# Shaping an antibody against an EthD domain

A valine set amid a run of acidic residues is the landmark of this site on an EthD domain-containing protein from Helotiales. The binder is an antibody Fv. Nothing here is measured: every structure and outcome is a computed prediction.

Target: MAPTTVTFLYPVVPVTSKPFNFEYYLATHMPWVQKSWSKFGLQKWEVMKLDPVGGYTTELIMHWESLEAFRKALEEDSVDIMADIPNFSTVSPVQIWGDVVGGN

Starting design: VH: QVQLVQSGAEVKKPGASVKVSCKASGYSSTILAIHWVRQAPGQGLEWMGRILVMYGITKYAPRLQDRVTMTRDTSTSTVYMELSSLRSEDTAVYYCASVYGDTMYWGQGTTVTVSS VL: DVVMTQSPLSLPVTLGQPASISCKSSQSLPESDSNNGFNWFQQRPGQSPRRLIYQVSNRSPGVPDRFSGSGSGTDFTLKISRVEAEDVGVYYCLQKLKTLYLFGQGTRLEIK

Folding the sequences together gives this model.
Amino acid sequence: MAPTTVTFLYPVVPVTSKPFNFEYYLATHMPWVQKSWSKFGLQKWEVMKLDPVGGYTTELIMHWESLEAFRKALEEDSVDIMADIPNFSTVSPVQIWGDVVGGN
Amino acid sequence: QVQLVQSGAEVKKPGASVKVSCKASGYSSTILAIHWVRQAPGQGLEWMGRILVMYGITKYAPRLQDRVTMTRDTSTSTVYMELSSLRSEDTAVYYCASVYGDTMYWGQGTTVTVSS
Amino acid sequence: DVVMTQSPLSLPVTLGQPASISCKSSQSLPESDSNNGFNWFQQRPGQSPRRLIYQVSNRSPGVPDRFSGSGSGTDFTLKISRVEAEDVGVYYCLQKLKTLYLFGQGTRLEIK
Repeated sequence: MAPTTVTFLYPVVPVTSKPFNFEYYLATHMPWVQKSWSKFGLQKWEVMKLDPVGGYTTELIMHWESLEAFRKALEEDSVDIMADIPNFSTVSPVQIWGDVVGGN
Repeated sequence: QVQLVQSGAEVKKPGASVKVSCKASGYSSTILAIHWVRQAPGQGLEWMGRILVMYGITKYAPRLQDRVTMTRDTSTSTVYMELSSLRSEDTAVYYCASVYGDTMYWGQGTTVTVSS
Repeated sequence: DVVMTQSPLSLPVTLGQPASISCKSSQSLPESDSNNGFNWFQQRPGQSPRRLIYQVSNRSPGVPDRFSGSGSGTDFTLKISRVEAEDVGVYYCLQKLKTLYLFGQGTRLEIK
């Protein structure tokens, strides 16, 4: 099974909306994600504060043992994690994923 | 703000199937989990299962898993619950529900009556 | 099989007095299921249910602070410090057990 990355991209929001809450995300949400999903094969995650000129403010990259591992985590323990998104973002992320086909 | 709007009441005979829809609106709904909960007349709440809308991943209550199917159409932000081999005991109000943030949203309920 | 059992099933209360509803799990549950996945719901006559309490003790938005939840392990309690007329209805506990969700049988609260 090929290693898989799963990426969540959070779009830029209007100035009248709350900005992405990095403090909550890194102190509360991501530790919860790690605790819940490591047993299913989440190997590493990285959070980036993005230059908004590209249309996004925040990127989460997750490194999974496989796509099947990610699907298992979704099936077993995702409802509350996904429901937490409004506590740090006023918009839903764009989600993209794929098998790693190269690297160093 | 999320709103959940369900399809209208249904009358069915034993042995038939029913398919109830739940349309989410007012926010991007693809990340939602939609739960289905039913309530027979004068009875308590029974969780039937849930579907992760974006992925189509389902989990069903063991009592119902042989008869319930949940599907979705992400382009219309609609989920469907189908219950087959209906019995009189399946007469109930069927609700869809979803949690987003610290708020839980409920559909208005769909009455399904199974009578011979 | 895990069963959530509420007591009392019927709860007549004088207006302005406190009320307490118990919900007990038939089996000991893992901490992540018993404490983080425990909820209380209210269903007023003729209405859809609404969530009052999530994660044992957190009030949902718009829920008055006269409602409080507590408990751990197998034993959970919903308290109403001063019952008001609009509190009439049926109260349900809900326990998340891994990927499943289990409702208690309900407690009917009435003003006597």

Binder residues carry H: (heavy) or L: (light) and are numbered sequentially along each chain; unprefixed residues belong to the target. Initially, H:A33 and H:R50 touch the landmark V79, CDR-H2 covers L74, and CDR-H3 meets A83 and P86. Each mutant is built from, and compared with, the best design so far.

## Mutant 1

H:S28N + H:L52Y + H:K59Y + H:Y100I brings a large predicted loss. In CDR-H2, the tyrosine at H:52 trades leucine's packing on L74 for contacts and hydrogen bonds with S78 and V79. H:N28, H:Y59 and H:I100 touch S92, E75 and P86 respectively, but L:K96 loses its salt bridge to D80. New contacts need not mean a better fit.

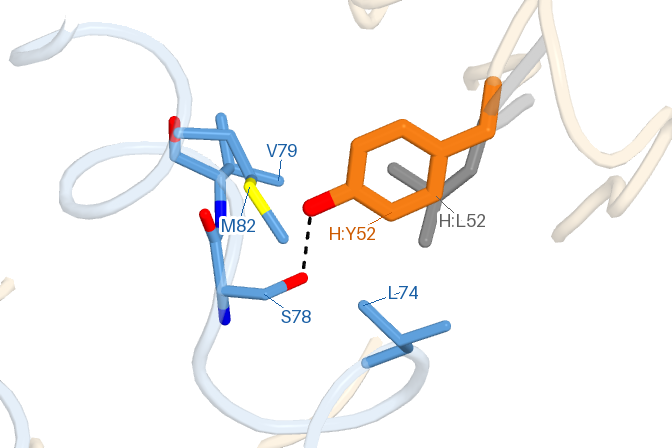
H:L52Y beside L74, S78, V79 and M82, with the old side chain gray, the new one orange and target residues blue. Each close-up shows one of several predicted models, with close polar atoms joined by dashes; a bond that most other predictions lack is treated as absent in the text.

## Mutant 2

With H:I31V + H:Y55R, the modelled interface deteriorates sharply, and no reliable pose emerges. Previously H:I31 lay against I85 and S92, while H:Y55 covered F70 and L74 and hydrogen-bonded to Q95. A flexible, charged arginine plausibly suits that greasy patch poorly.

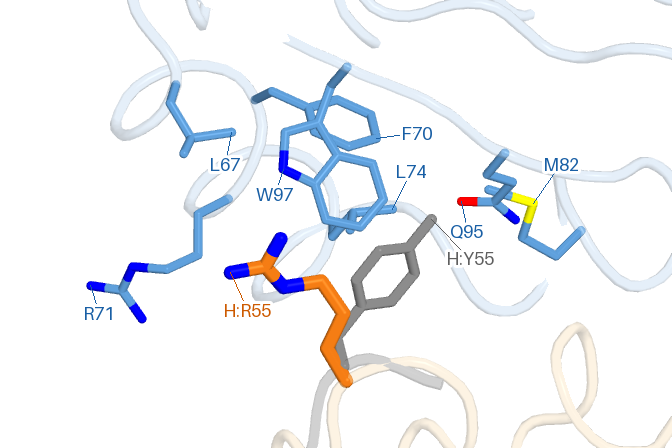
H:Y55R among F70, L74, M82 and Q95.

## Mutant 3

H:D102N + L:T99G gives a predicted gain and becomes the best design so far. In CDR-H3, asparagine hydrogen-bonds to N87, where aspartate had no stable partner. In CDR-L3, glycine replaces packing on E76 with a backbone-to-backbone hydrogen bond, perhaps by allowing a closer approach. L:S32 also bonds to K39, while the L:K96 bridge to D80 disappears. Either change could be responsible.

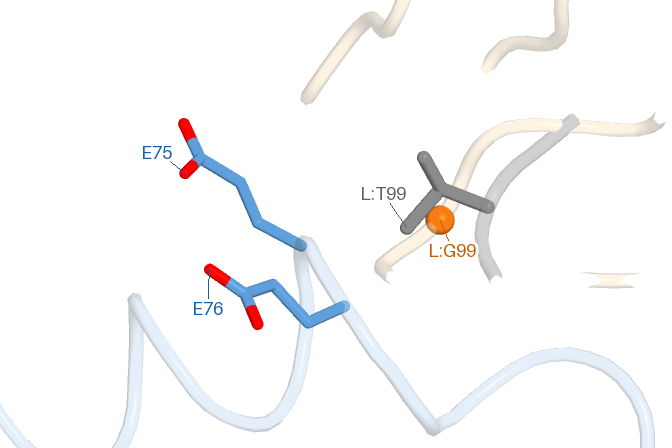
L:T99G next to E75 and E76.

## Mutant 4

H:S28L + H:L52I + H:Y55T + H:N102G is much less likely to bind, by the model, and cannot be placed with confidence. The replaced residues supplied hydrogen bonds to S92, Q95 and N87, plus packing on L74. Threonine is probably too short to do the work of H:Y55, though the blame cannot be apportioned.

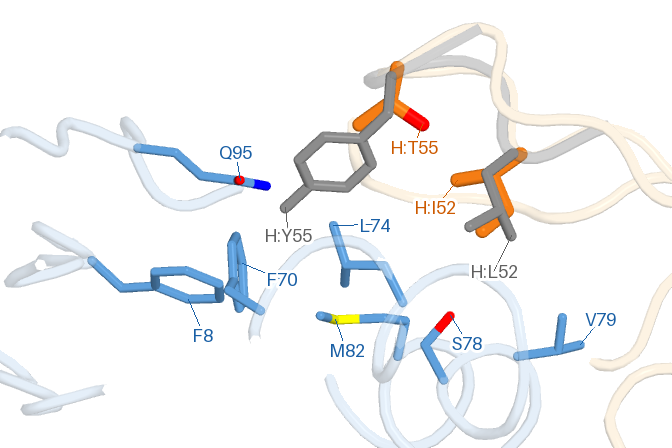
H:Y55T and H:L52I near F70, L74, V79 and Q95.

## Mutant 5

H:I31L + L:N35R leaves the prediction essentially unchanged. In CDR-H1, H:I31 no longer holds a stable contact in the best design so far, whereas leucine reaches I85 and P93. Neither residue at L:35 engages the target. H:K59 gains a bridge to E76, but contacts with Q95 and K39 are lost, and the changes are dropped.

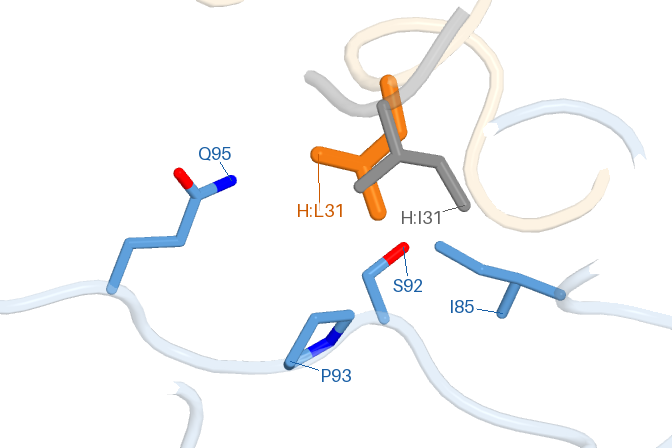
H:I31L beside I85, S92, P93 and Q95.

## Mutant 6

A large predicted loss follows H:Y55R + H:I57V + H:Y100L + L:G99Q. Arginine still touches L74 but lacks the tyrosine's packing and hydrogen bond at Q95. H:V57 shifts from L74 to E75, H:L100 stays on P86, and L:Q99 gives up the backbone bond to E76. Again, losing the H:55 ring accompanies a steep decline.

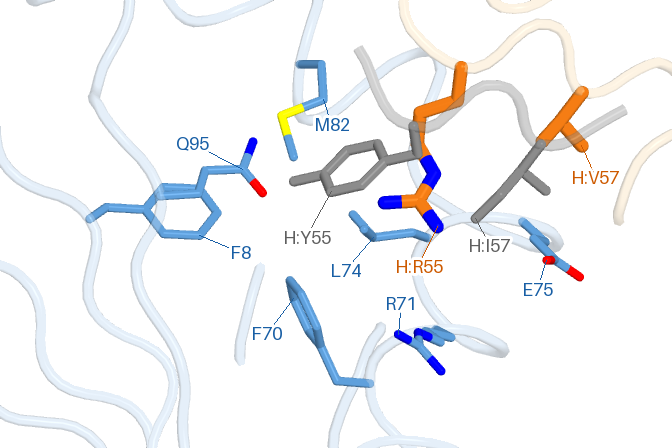
H:Y55R and H:I57V around F70, L74, E75 and Q95.

## Mutant 7

The modelled interface deteriorates badly with H:Y100D + L:Y101Q. H:Y100 rested on P86, but aspartate only grazes it and A83. L:Q101 loses a faint touch on V79, and L:K96 loses a bridge to D77. Aromatic rings pack well against proline, so a small carboxylate is probably a poor substitute.

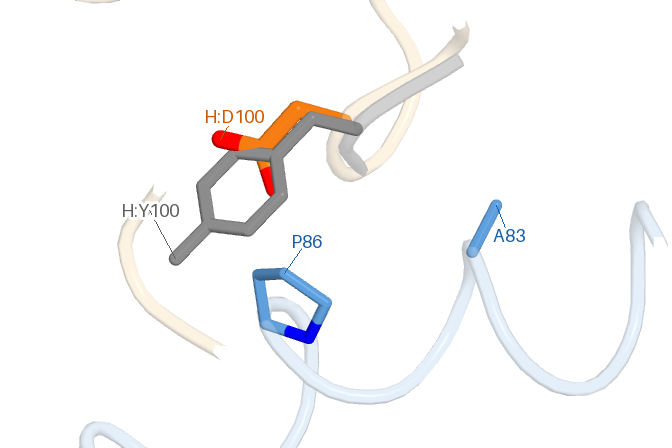
H:Y100D beside A83 and P86.

## Mutant 8

L:N35R + L:K98G makes no appreciable predicted difference and is set aside. The CDR-L1 arginine now lies against W32, and L:N36 hydrogen-bonds to that tryptophan, but L:D33 comes close to the like-charged D77. These effects may cancel. Glycine at L:98 merely brushes E76, as lysine did.

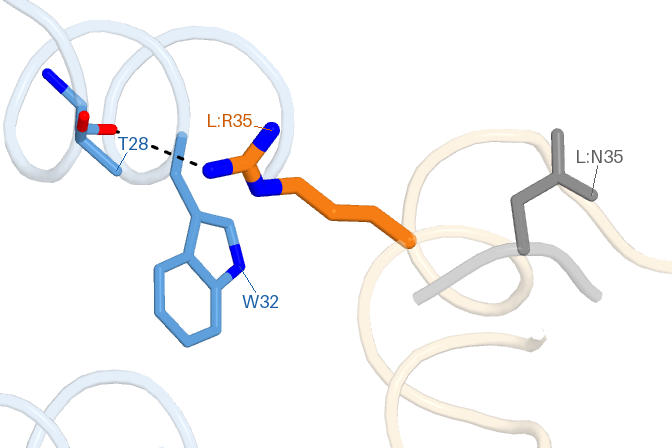
L:N35R near the target's T28 and W32, with the old binder overlaid on the new pose.

## Mutant 9

H:I31V + H:Y55W is about as likely to bind, by the model, and is not kept. Valine touches I85 and S92. Tryptophan preserves the L74 packing and Q95 hydrogen bond, and also reaches F70. Since H:I31V is tolerated here, arginine is the likelier culprit in mutant 2; H:55 seems to want an aromatic hydrogen-bond donor.

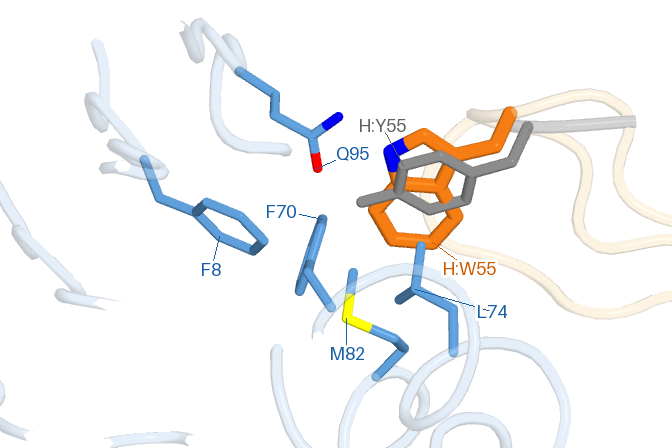
H:Y55W among F70, L74, M82 and Q95.

## Mutant 10

The prediction holds level with L:N36L + L:G99A, so neither is adopted. L:36 exchanges glancing contacts with S36 and D80 for one with W32. Alanine touches E75 and gives up glycine's backbone bond to E76, while L:K96 bonds to the E76 backbone. The glycine's bond therefore looks replaceable.

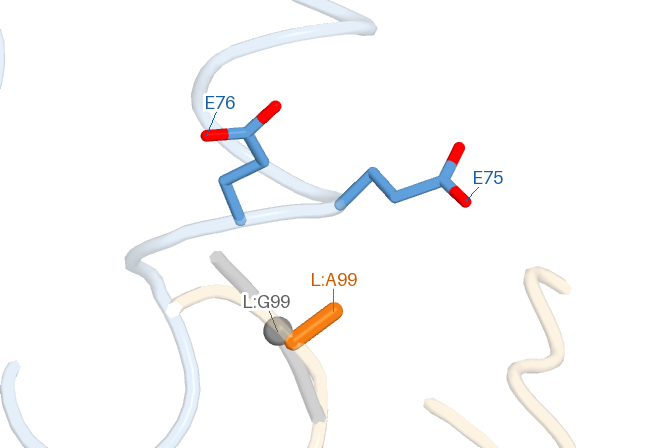
L:G99A next to E75 and E76.

## Mutant 11

The modelled interface improves with H:I31L + H:M54Y, and both are carried forward. Leucine now nestles among M82, I85, P93 and Q95. Tyrosine keeps methionine's contact with Q95 and extends to W97, while the H:T30 backbone bonds to S92. Broader nonpolar packing probably helps. H:I31L brought no gain in mutant 5, which suggests the tyrosine or the pairing matters.

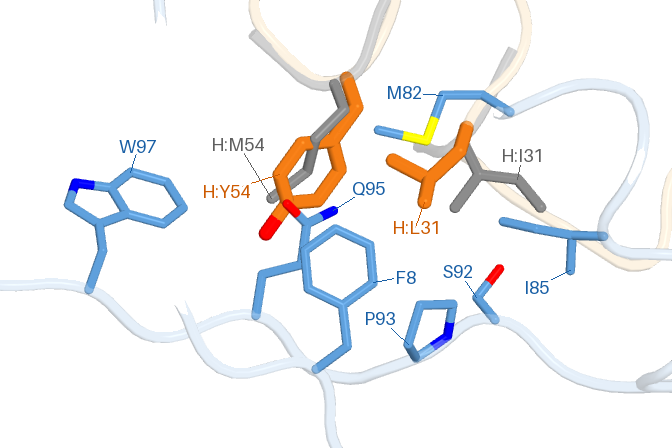
H:I31L and H:M54Y against M82, I85, P93, Q95 and W97.

## Mutant 12

H:L52F + H:Y54Q produces a predicted loss. Phenylalanine leaves L74 for S78, V79 and M82, much as tyrosine did in mutant 1. Glutamine loses W97 and scarcely reaches Q95, presumably lacking the ring's broad face. A regained bridge from L:K96 to D80 does not compensate.

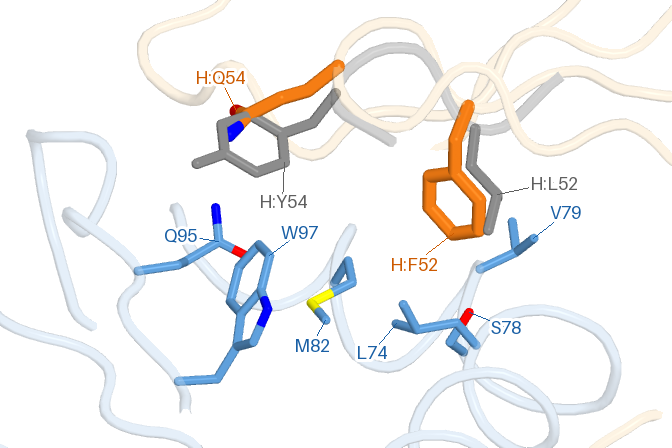
H:L52F and H:Y54Q near L74, V79, M82, Q95 and W97.

## Mutant 13

By the model, H:S28N + H:R50K + H:L52I + H:G101L is far less likely to bind. H:K50 keeps the bond to the E75 backbone, and H:I52 stays on L74. H:N28 still bonds to S92, though no longer backbone to backbone. H:L101 touches P86 but forfeits glycine's backbone bond to A83, and H:N102 loses N87. Leucine may be crowding CDR-H3 away from the helix.

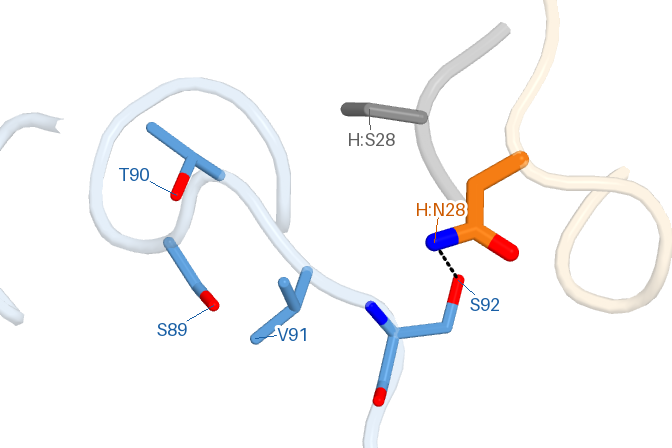
H:S28N beside S89, T90, V91 and S92.

## Mutant 14

H:S28T + H:L32Y + H:R50K + L:K96R yields a predicted gain and takes over as the best design so far. Threonine preserves the backbone bond to S92, and H:32 remains without a stable contact. H:K50 holds the E75 backbone and adds packing on V79. L:R96 bridges both D77 and D80, where lysine bridged D77 and bonded to the E76 backbone; H:K59 now pairs with E75. Better charge matching is a plausible cause, but no change is isolated.

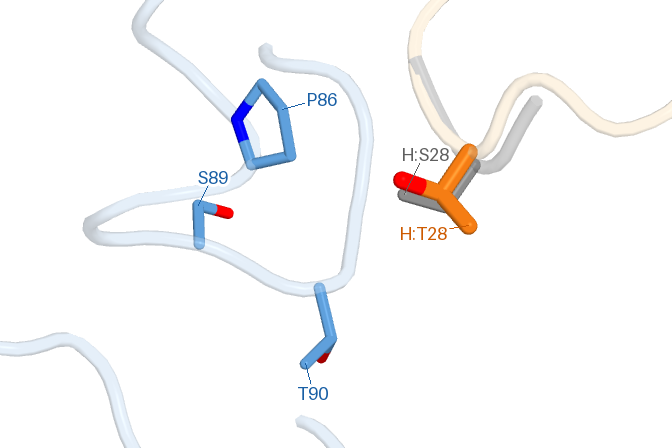
H:S28T near P86, S89 and T90.

## Mutant 15

With H:T28N + H:S29D + H:G101A + L:Y101F, the modelled interface deteriorates. H:D29 still touches S92, but H:28 and H:T30 lose their hydrogen bonds to it, and H:L31 loses F8. Alanine retains the A83 backbone bond and adds P86, while L:F101 loses a marginal V79 contact. The loosening of CDR-H1 seems the likeliest explanation.

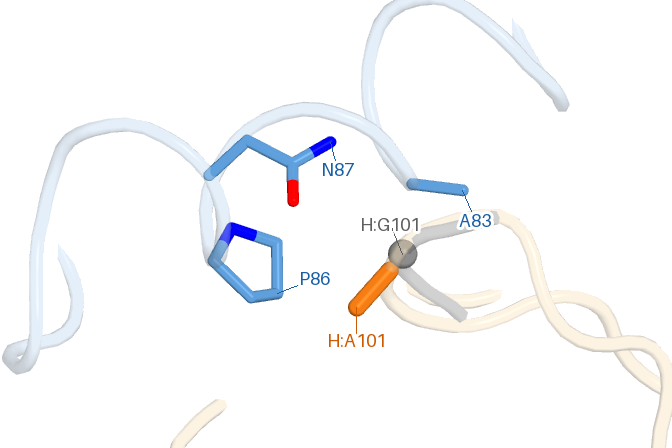
H:G101A beside A83, P86 and N87.

## Mutant 16

L:L97F + L:K98G is neutral in the model and is not retained. L:97 has no lasting target contact either way, and L:98 still only skims E76. Although L:E31 gains a salt bridge to K35, these CDR-L3 side chains appear peripheral.

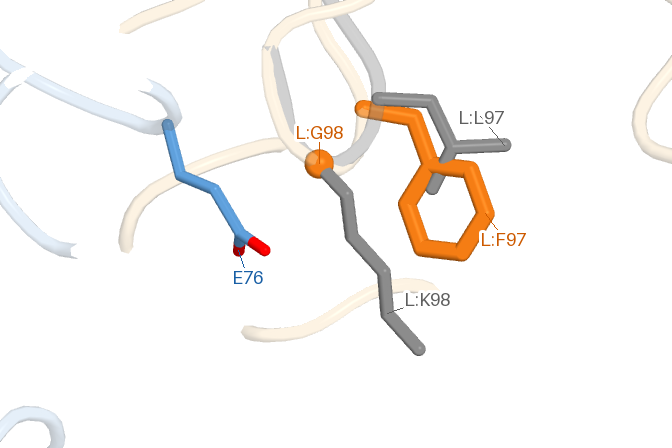
L:K98G and L:L97F near E76.

## Mutant 17

H:L52F + H:Y100R results in a predicted loss. Phenylalanine again abandons L74 for S78, V79 and M82, while arginine keeps contact with P86. Farther away, H:T28 and H:T30 lose backbone bonds to S92, hinting that the binder shifts to accommodate the new side chains.

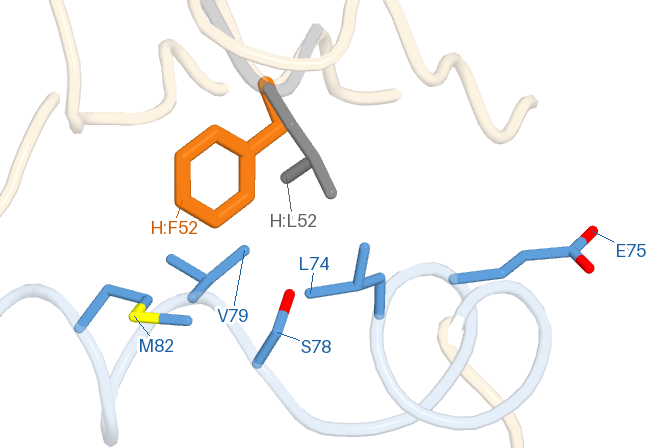
H:L52F among L74, S78, V79 and M82.

## What the target wants

Mutant 14 is the best overall and, by the model, far more likely to bind than the start, with a confidently predicted interface. It carries H:S28T + H:I31L + H:L32Y + H:R50K + H:M54Y + H:D102N + L:K96R + L:T99G.

Final design: VH: QVQLVQSGAEVKKPGASVKVSCKASGYTSTLYAIHWVRQAPGQGLEWMGKILVYYGITKYAPRLQDRVTMTRDTSTSTVYMELSSLRSEDTAVYYCASVYGNTMYWGQGTTVTVSS VL: DVVMTQSPLSLPVTLGQPASISCKSSQSLPESDSNNGFNWFQQRPGQSPRRLIYQVSNRSPGVPDRFSGSGSGTDFTLKISRVEAEDVGVYYCLQRLKGLYLFGQGTRLEIK

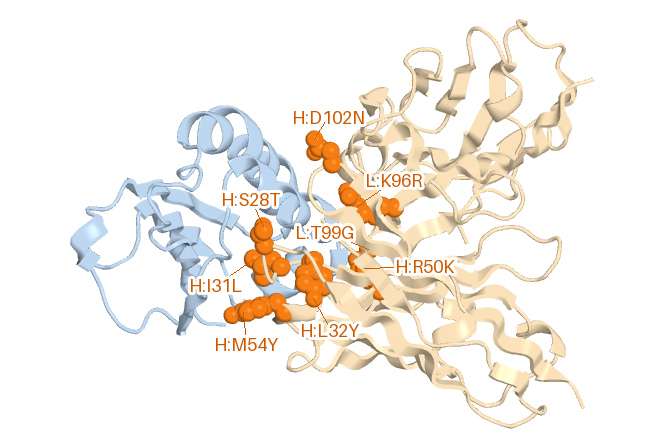
The final complex, with the target pale blue, the binder pale orange and side chains that differ from the start as orange spheres.

The predictions favor a nonpolar core: tyrosine or tryptophan at H:55 over F70, L74 and Q95, leucine at H:52 on L74, tyrosine at H:54 on Q95, and tyrosine at H:100 on P86. Leucine at H:31 fits among F8, M82, I85 and P93.

Around that core, they favor serine or threonine at H:28 beside S92, glycine at H:101 against A83, asparagine at H:102 for N87, and a small residue at L:99 near E76. The acidic stretch around V79 suits positive partners, with lysines at H:50 and H:59 facing E75 and arginine at L:96 spanning D77 and D80.

The changes to avoid are removing the ring at H:55 or H:100, replacing H:L52, enlarging H:G101, and putting asparagine or leucine at H:28. Each appears only in predicted losses, though always alongside other changes, so these cautions remain inferences.